Q: What are the starting sequences, and how does the binder sit?
The target, a bacterial Roadblock/LAMTOR2 domain-containing protein: MEKIQQILKNLSQELPGYVAGAIVEGEEGLTVVEERKVPDIDVQISAAYSVESLKFQERIVSSLNSSDKPKFILSISNNYLIITQPINNSNFYLHIITNREKSSLGIIIALLSRYEQILNKAISDWVL
The starting minibinder: NPEIEEAIKRVKRIIAVLNGIKRILEKMPDGDKVEEKKEETQEMIFDAVLIAMNLRKLERALQ

Predicted starting complex, target first:
């Protein structure tokens, strides 16, 4: 329980340009935890929309290869890089908003890959 | 099953309220009591999410 919040807090401290993040239950769009460095950002709204966008991407990818799955969705705005990815073997999603000028996609992908594994274990232990 | 769907909707509202409470606590001055209430609120969110997930599982089992 506390581990999941602390893992997200650790990610928020390690990821350059971190603005806000959330872990979201994917079927109902439920925010499980959030961690905001910029308190004015409503990460719950962005996470809910981004999980739905990833579900549409699942349809696109599935139409190309029925056993294929998207790795993540990246949204690029003038100010933000926004990444939403499944936490593997779970129905939970990691949603991260970063400052575009202070972040690097390569670093984001590498860190989120490592943290996905940590979160997967913590979520599995919680849901058991 | 409309009764299970209504129950899920009610749990989702509770989670939204709990997240709102957590944000209010985050705006308060730091302190041991405020931190304790944040942790308690987070535990309630975890429990409510599990309830919603289990309600959905029940709905699928009943078709």
């Amino acid at each position: 329980m506390e581990k999941i919040q602390q893992i997200l807090k650790n990610l928020s401290q390690e990821l350059p340009g971190y603005v806000a993040g959330a872990i979201v239950e994917g079927e109902e769009g439920l925010t499980v935890v959030e961690e905001r460095k910029v308190p004015d950002i409503d990460v719950q709204i962005s996470a809910a929309y981004s999980v739905e966008s990833l579900k549409f991407q699942e349809r696109i990818v599935s139409s190309l290869n029925s056993s294929d799955k998207p790795k993540f969705i990246l949204s690029i705005s003038n100010n933000y890089l926004i990444i939403t990815q499944p936490i593997n073997n779970s129905n939970f999603y990691l949603h991260i908003i970063t400052n575009r000028e202070k972040s690097s996609l390569g670093i984001i992908i590498a860190l989120l890959s490592r943290y996905e594994q940590i979160l997967n274990k913590a979520i599995s232990d919680w849901v058991l | 099953n409309p009764e299970i769907e209504e129950a899920i909707k009610r749990v989702k509202r509770i989670i939204a309220v709990l997240n709102g409470i957590k944000r209010i606590l985050e705006k308060m001055p730091d302190g041991d009591k405020v931190e304790e209430k944040k942790e308690e609120t987070q535990e309630m969110i975890f429990d409510a999410v599990l309830i919603a997930m289990n309600l959905r599982k029940l709905e699928r089992a009943l078709q």

A: Structures and effects on binding are all computed from models of the interface, not measured. The binder lays two helices across the target's strand residues Leu30 to Glu34. The first runs from the target's Glu28 toward its Arg36 and Asp42. The second covers the target's Val32 and Trp126 and ends beside its Glu27. Mutations are always in the binder, and each trial is compared with the template, the best design so far.

Q: The first trial changes arginine 23 to alanine and arginine 60 to glutamate. The first forms salt bridges with the target's Glu34 and Asp42, the second with its Glu27. What happens?

A: The modelled interaction gets weaker. Neither new residue keeps a steady contact, and the binder's Glu26 and Arg56 lose salt bridges too. Removing positive charge opposite acidic patches is the likely cost, though the mutations cannot be judged separately.

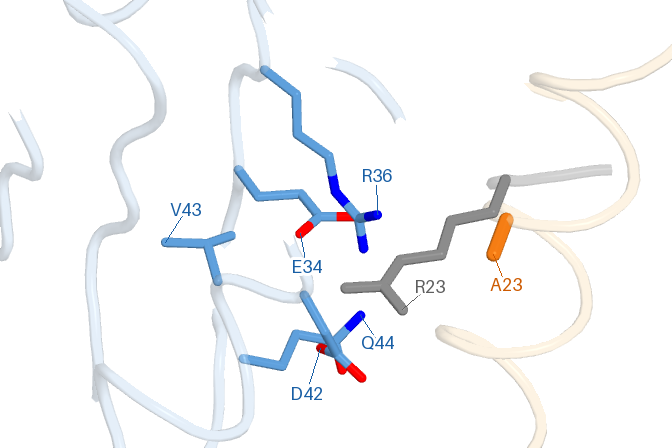
Arginine 23 to alanine near the target's Glu34, Arg36 and Asp42, with the old side chain gray, the new one orange and target residues blue. Here and below, any dashes link polar atoms that lie close in one sampled model; the description keeps to bonds found in a majority of the models.

Q: What about glutamine 42 to glutamate, in the second helix? The glutamine hydrogen-bonds to the backbone of the target's Val32.

A: This is expected to reduce affinity. Glu42 loses that bond and only grazes the target's Gln5. Glutamine's amide can donate a hydrogen bond to a backbone carbonyl and charged glutamate cannot, which probably explains it.

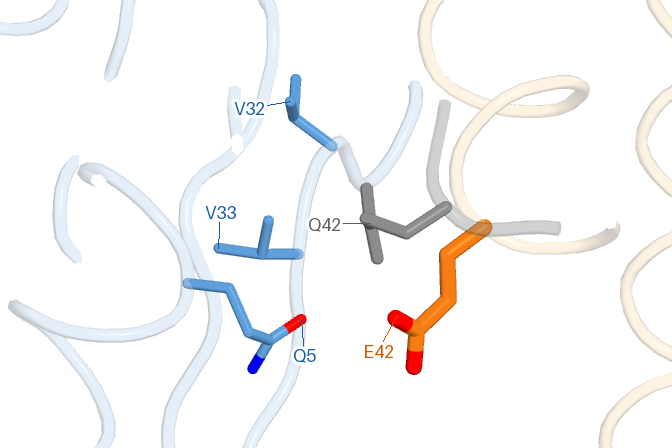
Glutamine 42 to glutamate beside the target's Gln5, Val32 and Val33.

Q: Next come asparagine 19 to glutamine and glycine 20 to alanine. Asn19 bonds to the target's Thr31 backbone and rests on its Gln44, while Gly20 has no steady contact.

A: The pair is predicted to be helpful, and both enter the template. Gln19 keeps those contacts and also packs against Thr31. Ala20 makes no lasting contact but may steady the first helix, since alanine favors helices more than glycine does. Either could be responsible.

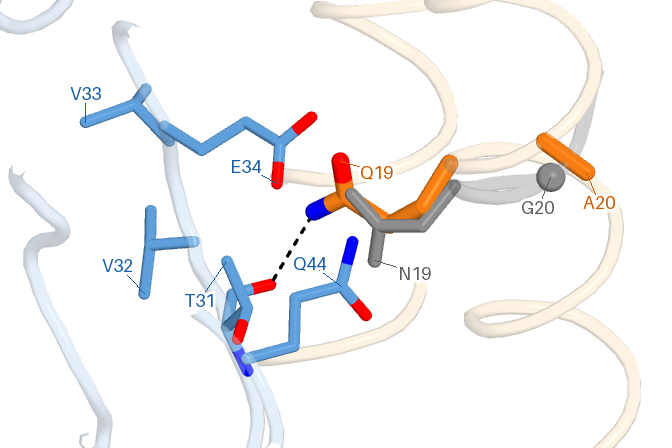
Asparagine 19 to glutamine and glycine 20 to alanine, with the target's Thr31 to Glu34 and Gln44.

Q: And isoleucine 15 to valine with alanine 48 to glycine? Ile15 lies against the target's Leu30, and Ala48 has no regular partner.

A: The modelled interaction gets stronger, so both are carried forward. Val15 still meets Leu30, Gly48 stays out of contact, and the binder's Val49 now reaches Leu30 too. Smaller side chains may let the helices settle closer around that leucine.

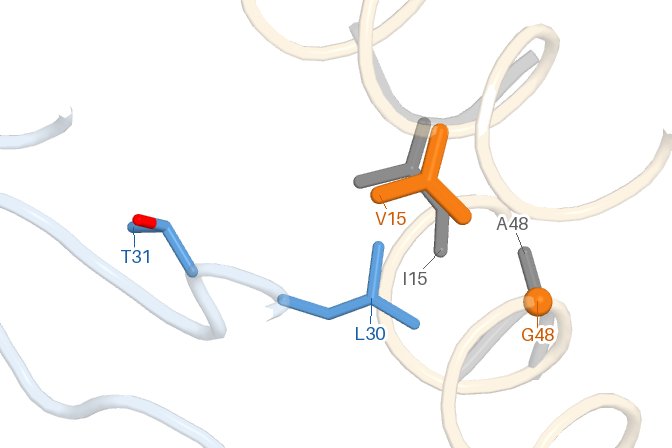
Isoleucine 15 to valine and alanine 48 to glycine, with the target's Leu30 and Thr31.

Q: How does arginine 23 to valine fare with arginine 60 to histidine? The arginines still pair with the target's Glu34, Asp42 and Glu27.

A: Together they are predicted to be harmful. Val23 leans on the target's Arg36, as the arginine did, but forms no salt bridge, and His60 merely brushes Glu27. Packing apparently does not make up for the missing charges.

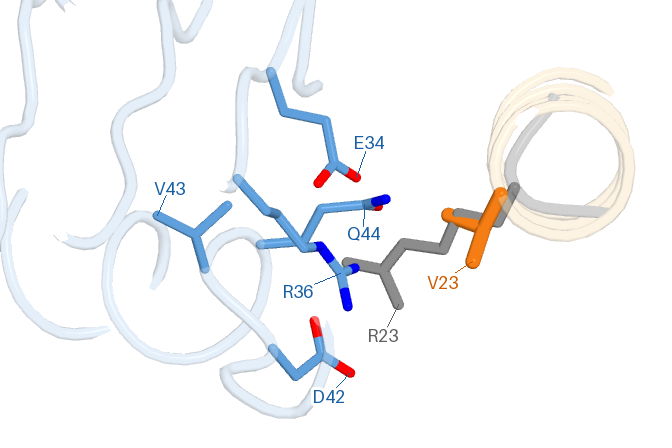
Arginine 23 to valine among the target's Glu34, Arg36 and Asp42.

Q: Suppose arginine 23 to histidine is combined with glutamate 43 to arginine. Arg23 has its acidic partners, and Glu43 touches the target's Met1.

A: Affinity is expected to fall. Arg43 keeps Met1 and gains a salt bridge to the target's Glu2, but His23 retains only the packing on Arg36. Histidine, shorter and mostly uncharged, is probably a poor substitute, although Arg43 may share the blame.

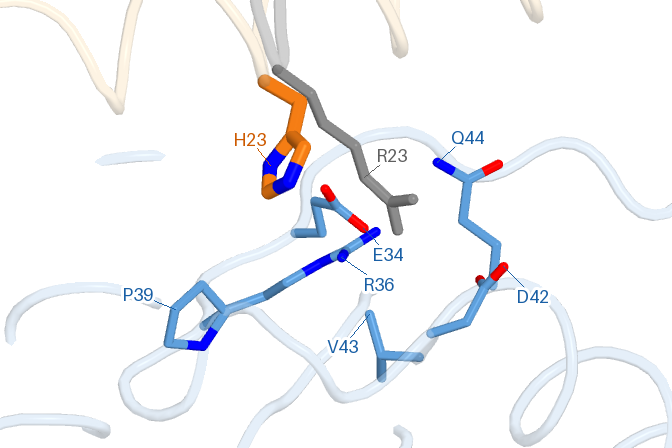
Arginine 23 to histidine near the target's Glu34, Arg36 and Asp42.

Q: What does lysine 12 to glutamine do alone? This first-helix lysine packs against the target's Glu28 and Leu30, and holds Glu28 by both a salt bridge and a backbone hydrogen bond.

A: The modelled interaction gets much weaker. Gln12 still touches Leu30 and hydrogen-bonds to Glu28, but the salt bridge and backbone bond disappear, as does the link from the binder's Arg23 to Asp42. This acidic loop seems to need a positive partner.

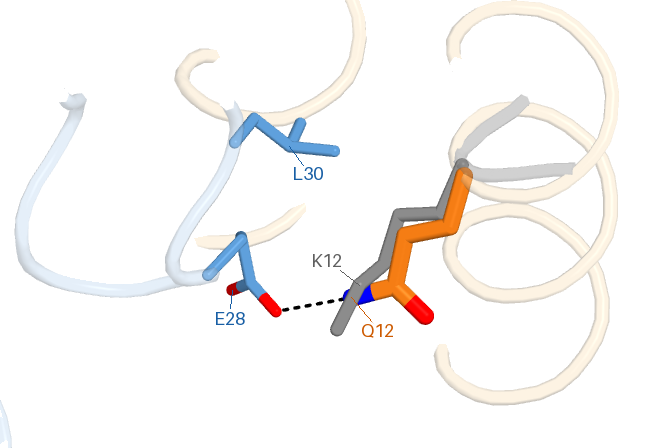
Lysine 12 to glutamine beside the target's Glu28 and Leu30.

Q: Now take valine 15 to serine and arginine 23 to glutamate. The valine sits on the target's Leu30, and the arginine bridges to its Glu34 and Asp42.

A: This trial is expected to reduce affinity. Small, polar Ser15 hardly reaches Leu30. Glu23 pairs with the target's Arg36 but puts negative charge beside Glu34. Lost packing and repulsion could each outweigh the new bridge and the contacts gained elsewhere.

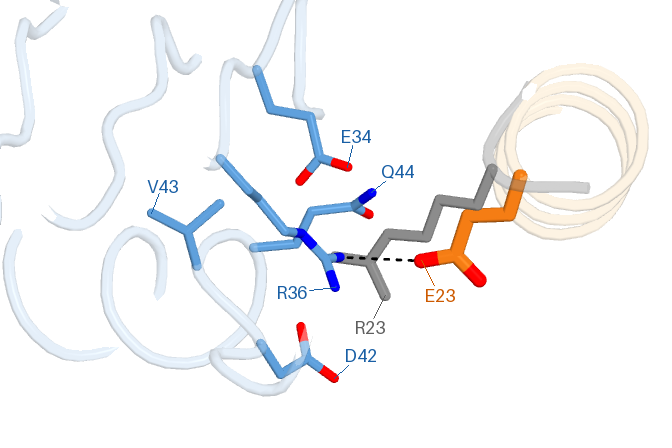
Arginine 23 to glutamate with the target's Glu34, Arg36 and Asp42.

Q: What of lysine 38 to isoleucine and methionine 53 to isoleucine, both in the second helix? Lys38 has no steady contact, while Met53 packs against the target's Glu25 and Phe92.

A: They are predicted to be harmless but bring no clear gain, so the template stands. Ile38 stays clear of the target and Ile53 keeps the same partners, suggesting that either hydrophobic shape fits there.

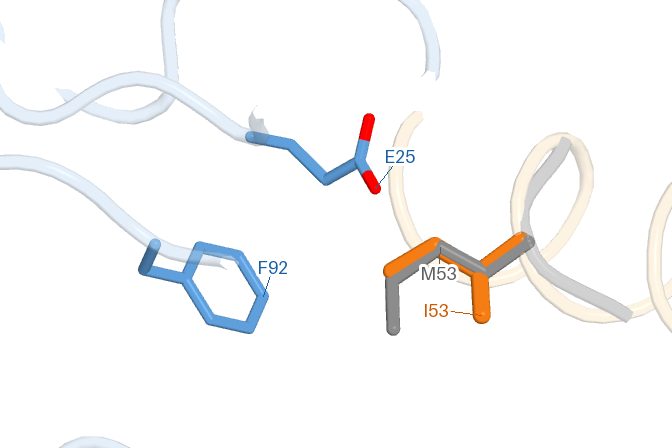
Methionine 53 to isoleucine against the target's Glu25 and Phe92.

Q: Then there is isoleucine 8 to histidine with glutamate 43 to arginine. Ile8 now only skims the target's Glu28, and Glu43 rests on its Met1.

A: The modelled interaction weakens. His8 packs against Glu28 and hydrogen-bonds to it, while Arg43 leaves Met1 and scarcely touches the target's Glu2. The contacts do not clearly explain the result, but an added hydrogen bond is evidently no guarantee of improvement.

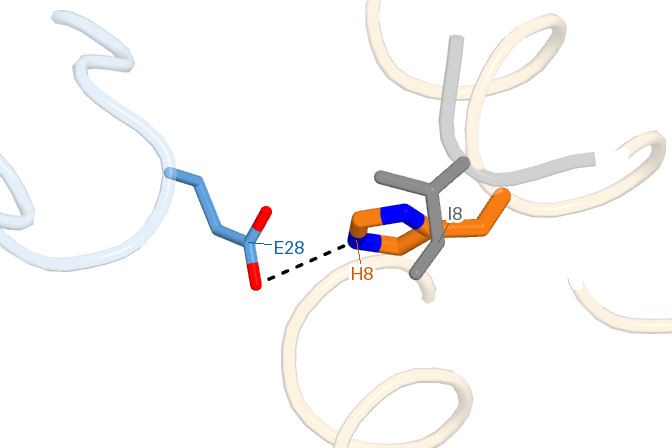
Isoleucine 8 to histidine next to the target's Glu28.

Q: How about glutamine 19 to alanine and glutamate 26 to glutamine? Gln19 engages the target's Thr31 and Gln44, and Glu26 sits near the like charge of its Glu34.

A: The combination is predicted to be harmful. Gln26 removes that repulsion, but Ala19 cannot make the Thr31 backbone bond and has little contact with Gln44. The binder's Arg23 also loses Asp42. The missing hold on the strand plausibly outweighs any relief.

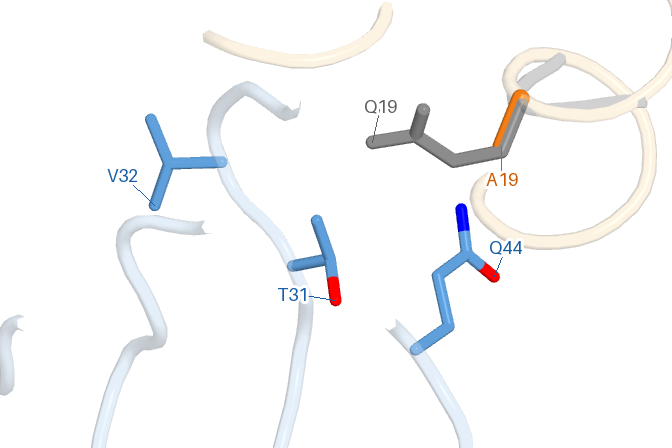
Glutamine 19 to alanine near the target's Thr31, Val32 and Gln44.

Q: And glutamine 19 to aspartate with glutamate 43 to lysine? The old residues touch the target's Thr31 and Gln44, and its Met1, respectively.

A: Expected affinity drops sharply. Asp19 hydrogen-bonds to Gln44 but gives up Thr31, Lys43 finds no stable partner, and the binder's Ile45 comes off the target's Val32. Aspartate, unlike asparagine or glutamine, has no side-chain donor for the backbone, which may be part of the cause.

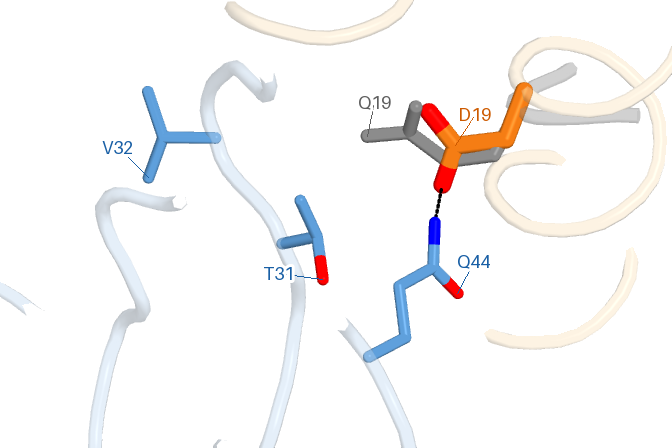
Glutamine 19 to aspartate near the target's Thr31, Val32 and Gln44.

Q: What follows from lysine 9 to glutamine and lysine 27 to alanine? Neither of these first-helix lysines has steady contact with the target.

A: The pair is expected to enhance affinity, and the template takes both. The new residues make no steady contact either, so the interface offers no explanation. An effect on the binder's own helix or overall charge is possible.

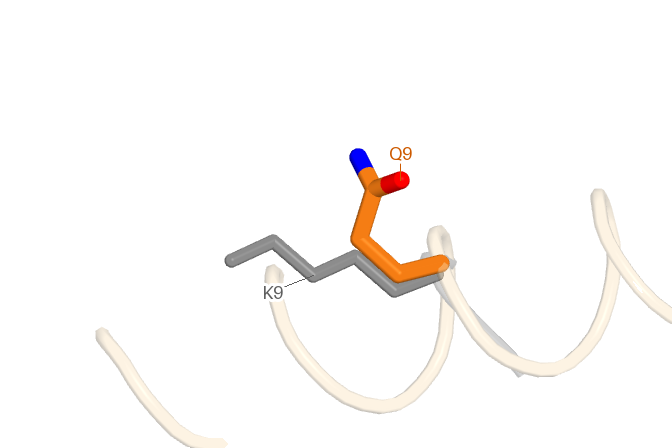
Lysine 9 to glutamine, with no target residue close enough to be drawn.

Q: Consider phenylalanine 46 to tyrosine. This second-helix ring packs against the target's Met1, Ile4, Val32, Val33 and Trp126.

A: The modelled interaction strengthens, and Tyr46 joins the template. It keeps all that packing except Met1 and hydrogen-bonds to the backbone of the target's Gln5. The binder's Glu26 and Glu43 also form salt bridges with the target's Arg36 and Lys3, respectively. The hydroxyl probably anchors the ring while preserving its hydrophobic fit.

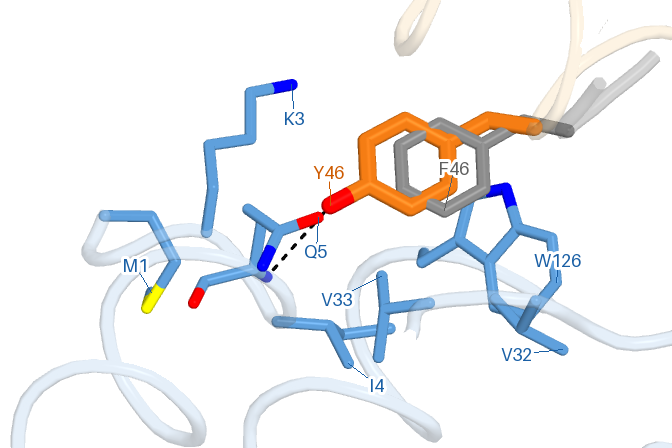
Phenylalanine 46 to tyrosine among the target's Ile4, Gln5, Val32, Val33 and Trp126.

Q: What about glutamine 19 to histidine with leucine 50 to phenylalanine? Gln19 holds the target's Thr31 and Gln44, and Leu50 covers its Trp126 and Val127.

A: Predicted affinity is essentially unchanged, and neither is kept. His19 reproduces the glutamine's contacts, presumably because its ring can also donate a hydrogen bond. Phe50 touches Val127 but not Trp126.

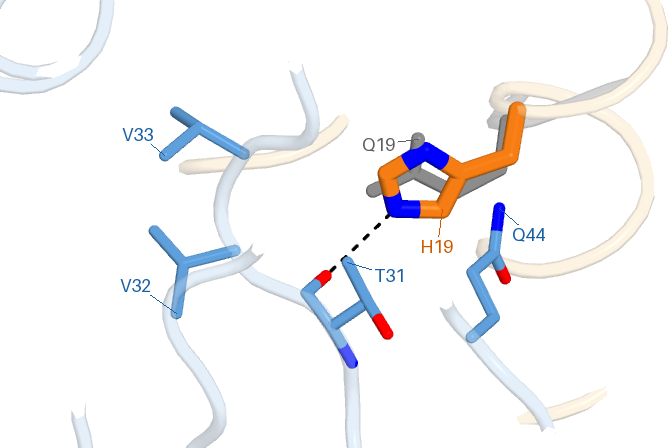
Glutamine 19 to histidine beside the target's Thr31 and Gln44.

Q: What does lysine 22 to glutamate do? The lysine hydrogen-bonds to the target's Gln5 from the first helix.

A: It is predicted to be very harmful. Glu22 keeps only a faint contact with Gln5, and the binder's Gln19, Ile45 and Tyr46 each lose some packing. Replacing a donor with a negative charge near the target's Glu34 may unsettle both helices.

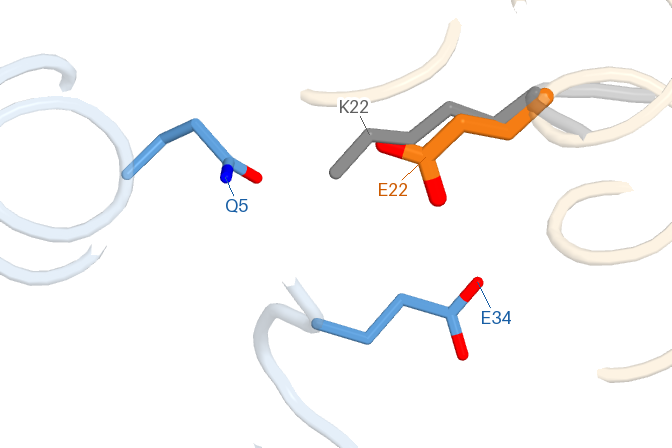
Lysine 22 to glutamate near the target's Gln5 and Glu34.

Q: And isoleucine 8 to glutamate with glutamate 43 to tyrosine? Ile8 lightly touches the target's Glu28, and Glu43 pairs with its Lys3.

A: The modelled interaction becomes far weaker. Tyr43 trades the salt bridge for packing on the target's Met1. Glu8 brings like charge close to Glu28, and the binder's Lys12 loses its packing and backbone bond there. Disturbing that anchor is a likely cause, though Tyr43 may contribute.

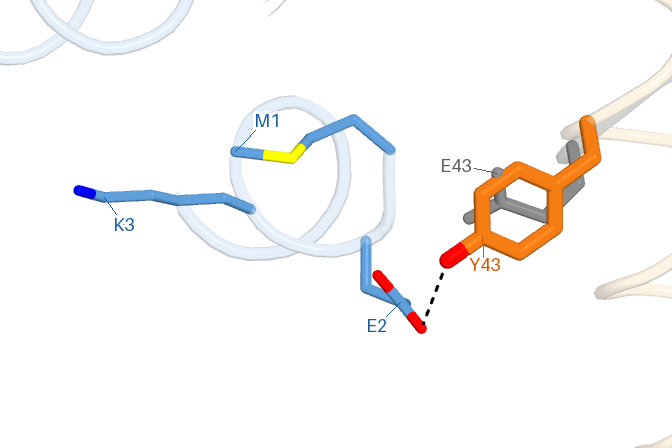
Glutamate 43 to tyrosine beside the target's Met1, Glu2 and Lys3.

Q: Which design is best overall?

A: It is the template carrying Gln9, Val15, Gln19, Ala20, Ala27, Tyr46 and Gly48. Its interface is confidently modelled, and its predicted binding is far better than the starting design's.
Its sequence: NPEIEEAIQRVKRIVAVLQAIKRILEAMPDGDKVEEKKEETQEMIYDGVLIAMNLRKLERALQ

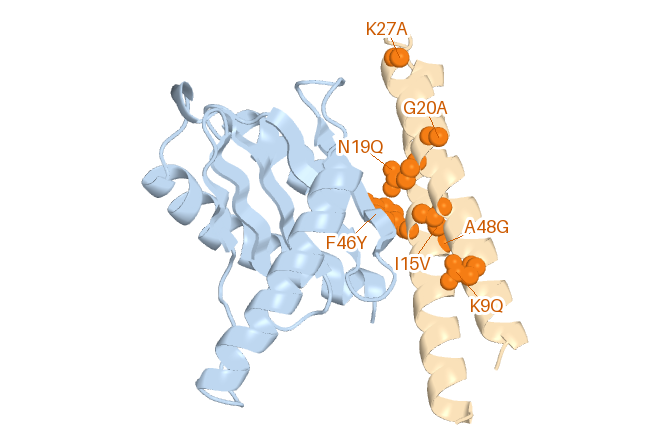
The whole final complex, with the target pale blue, the binder pale orange and side chains that differ from the start as orange spheres.

Q: So what does this target want from a binder?

A: The predictions favor a hydrophobic center bordered by hydrogen bonds and matched charges. The binder's Val15, Ile45, Val49, Leu50 and Met53 cover the patch formed by the target's Leu30, Val32, Phe92, Trp126 and Val127, with tyrosine preferred to phenylalanine at binder position 46. Along the target's strand, the models favor side chains that can donate to its backbone: glutamine or histidine at binder position 19 and glutamine at 42.

At the edges they favor the binder's Lys12 facing the target's Glu28, and Lys22 facing its Gln5, each supported by a single mutation. Arg23 and Arg60 opposite acidic residues, and Glu43 opposite the target's Lys3, also look worth keeping, though they are only changed in paired trials. The main things to avoid are neutralizing Lys12 and placing acids at binder positions 22 or 42, and probably also at 8, 19, 23 or 60.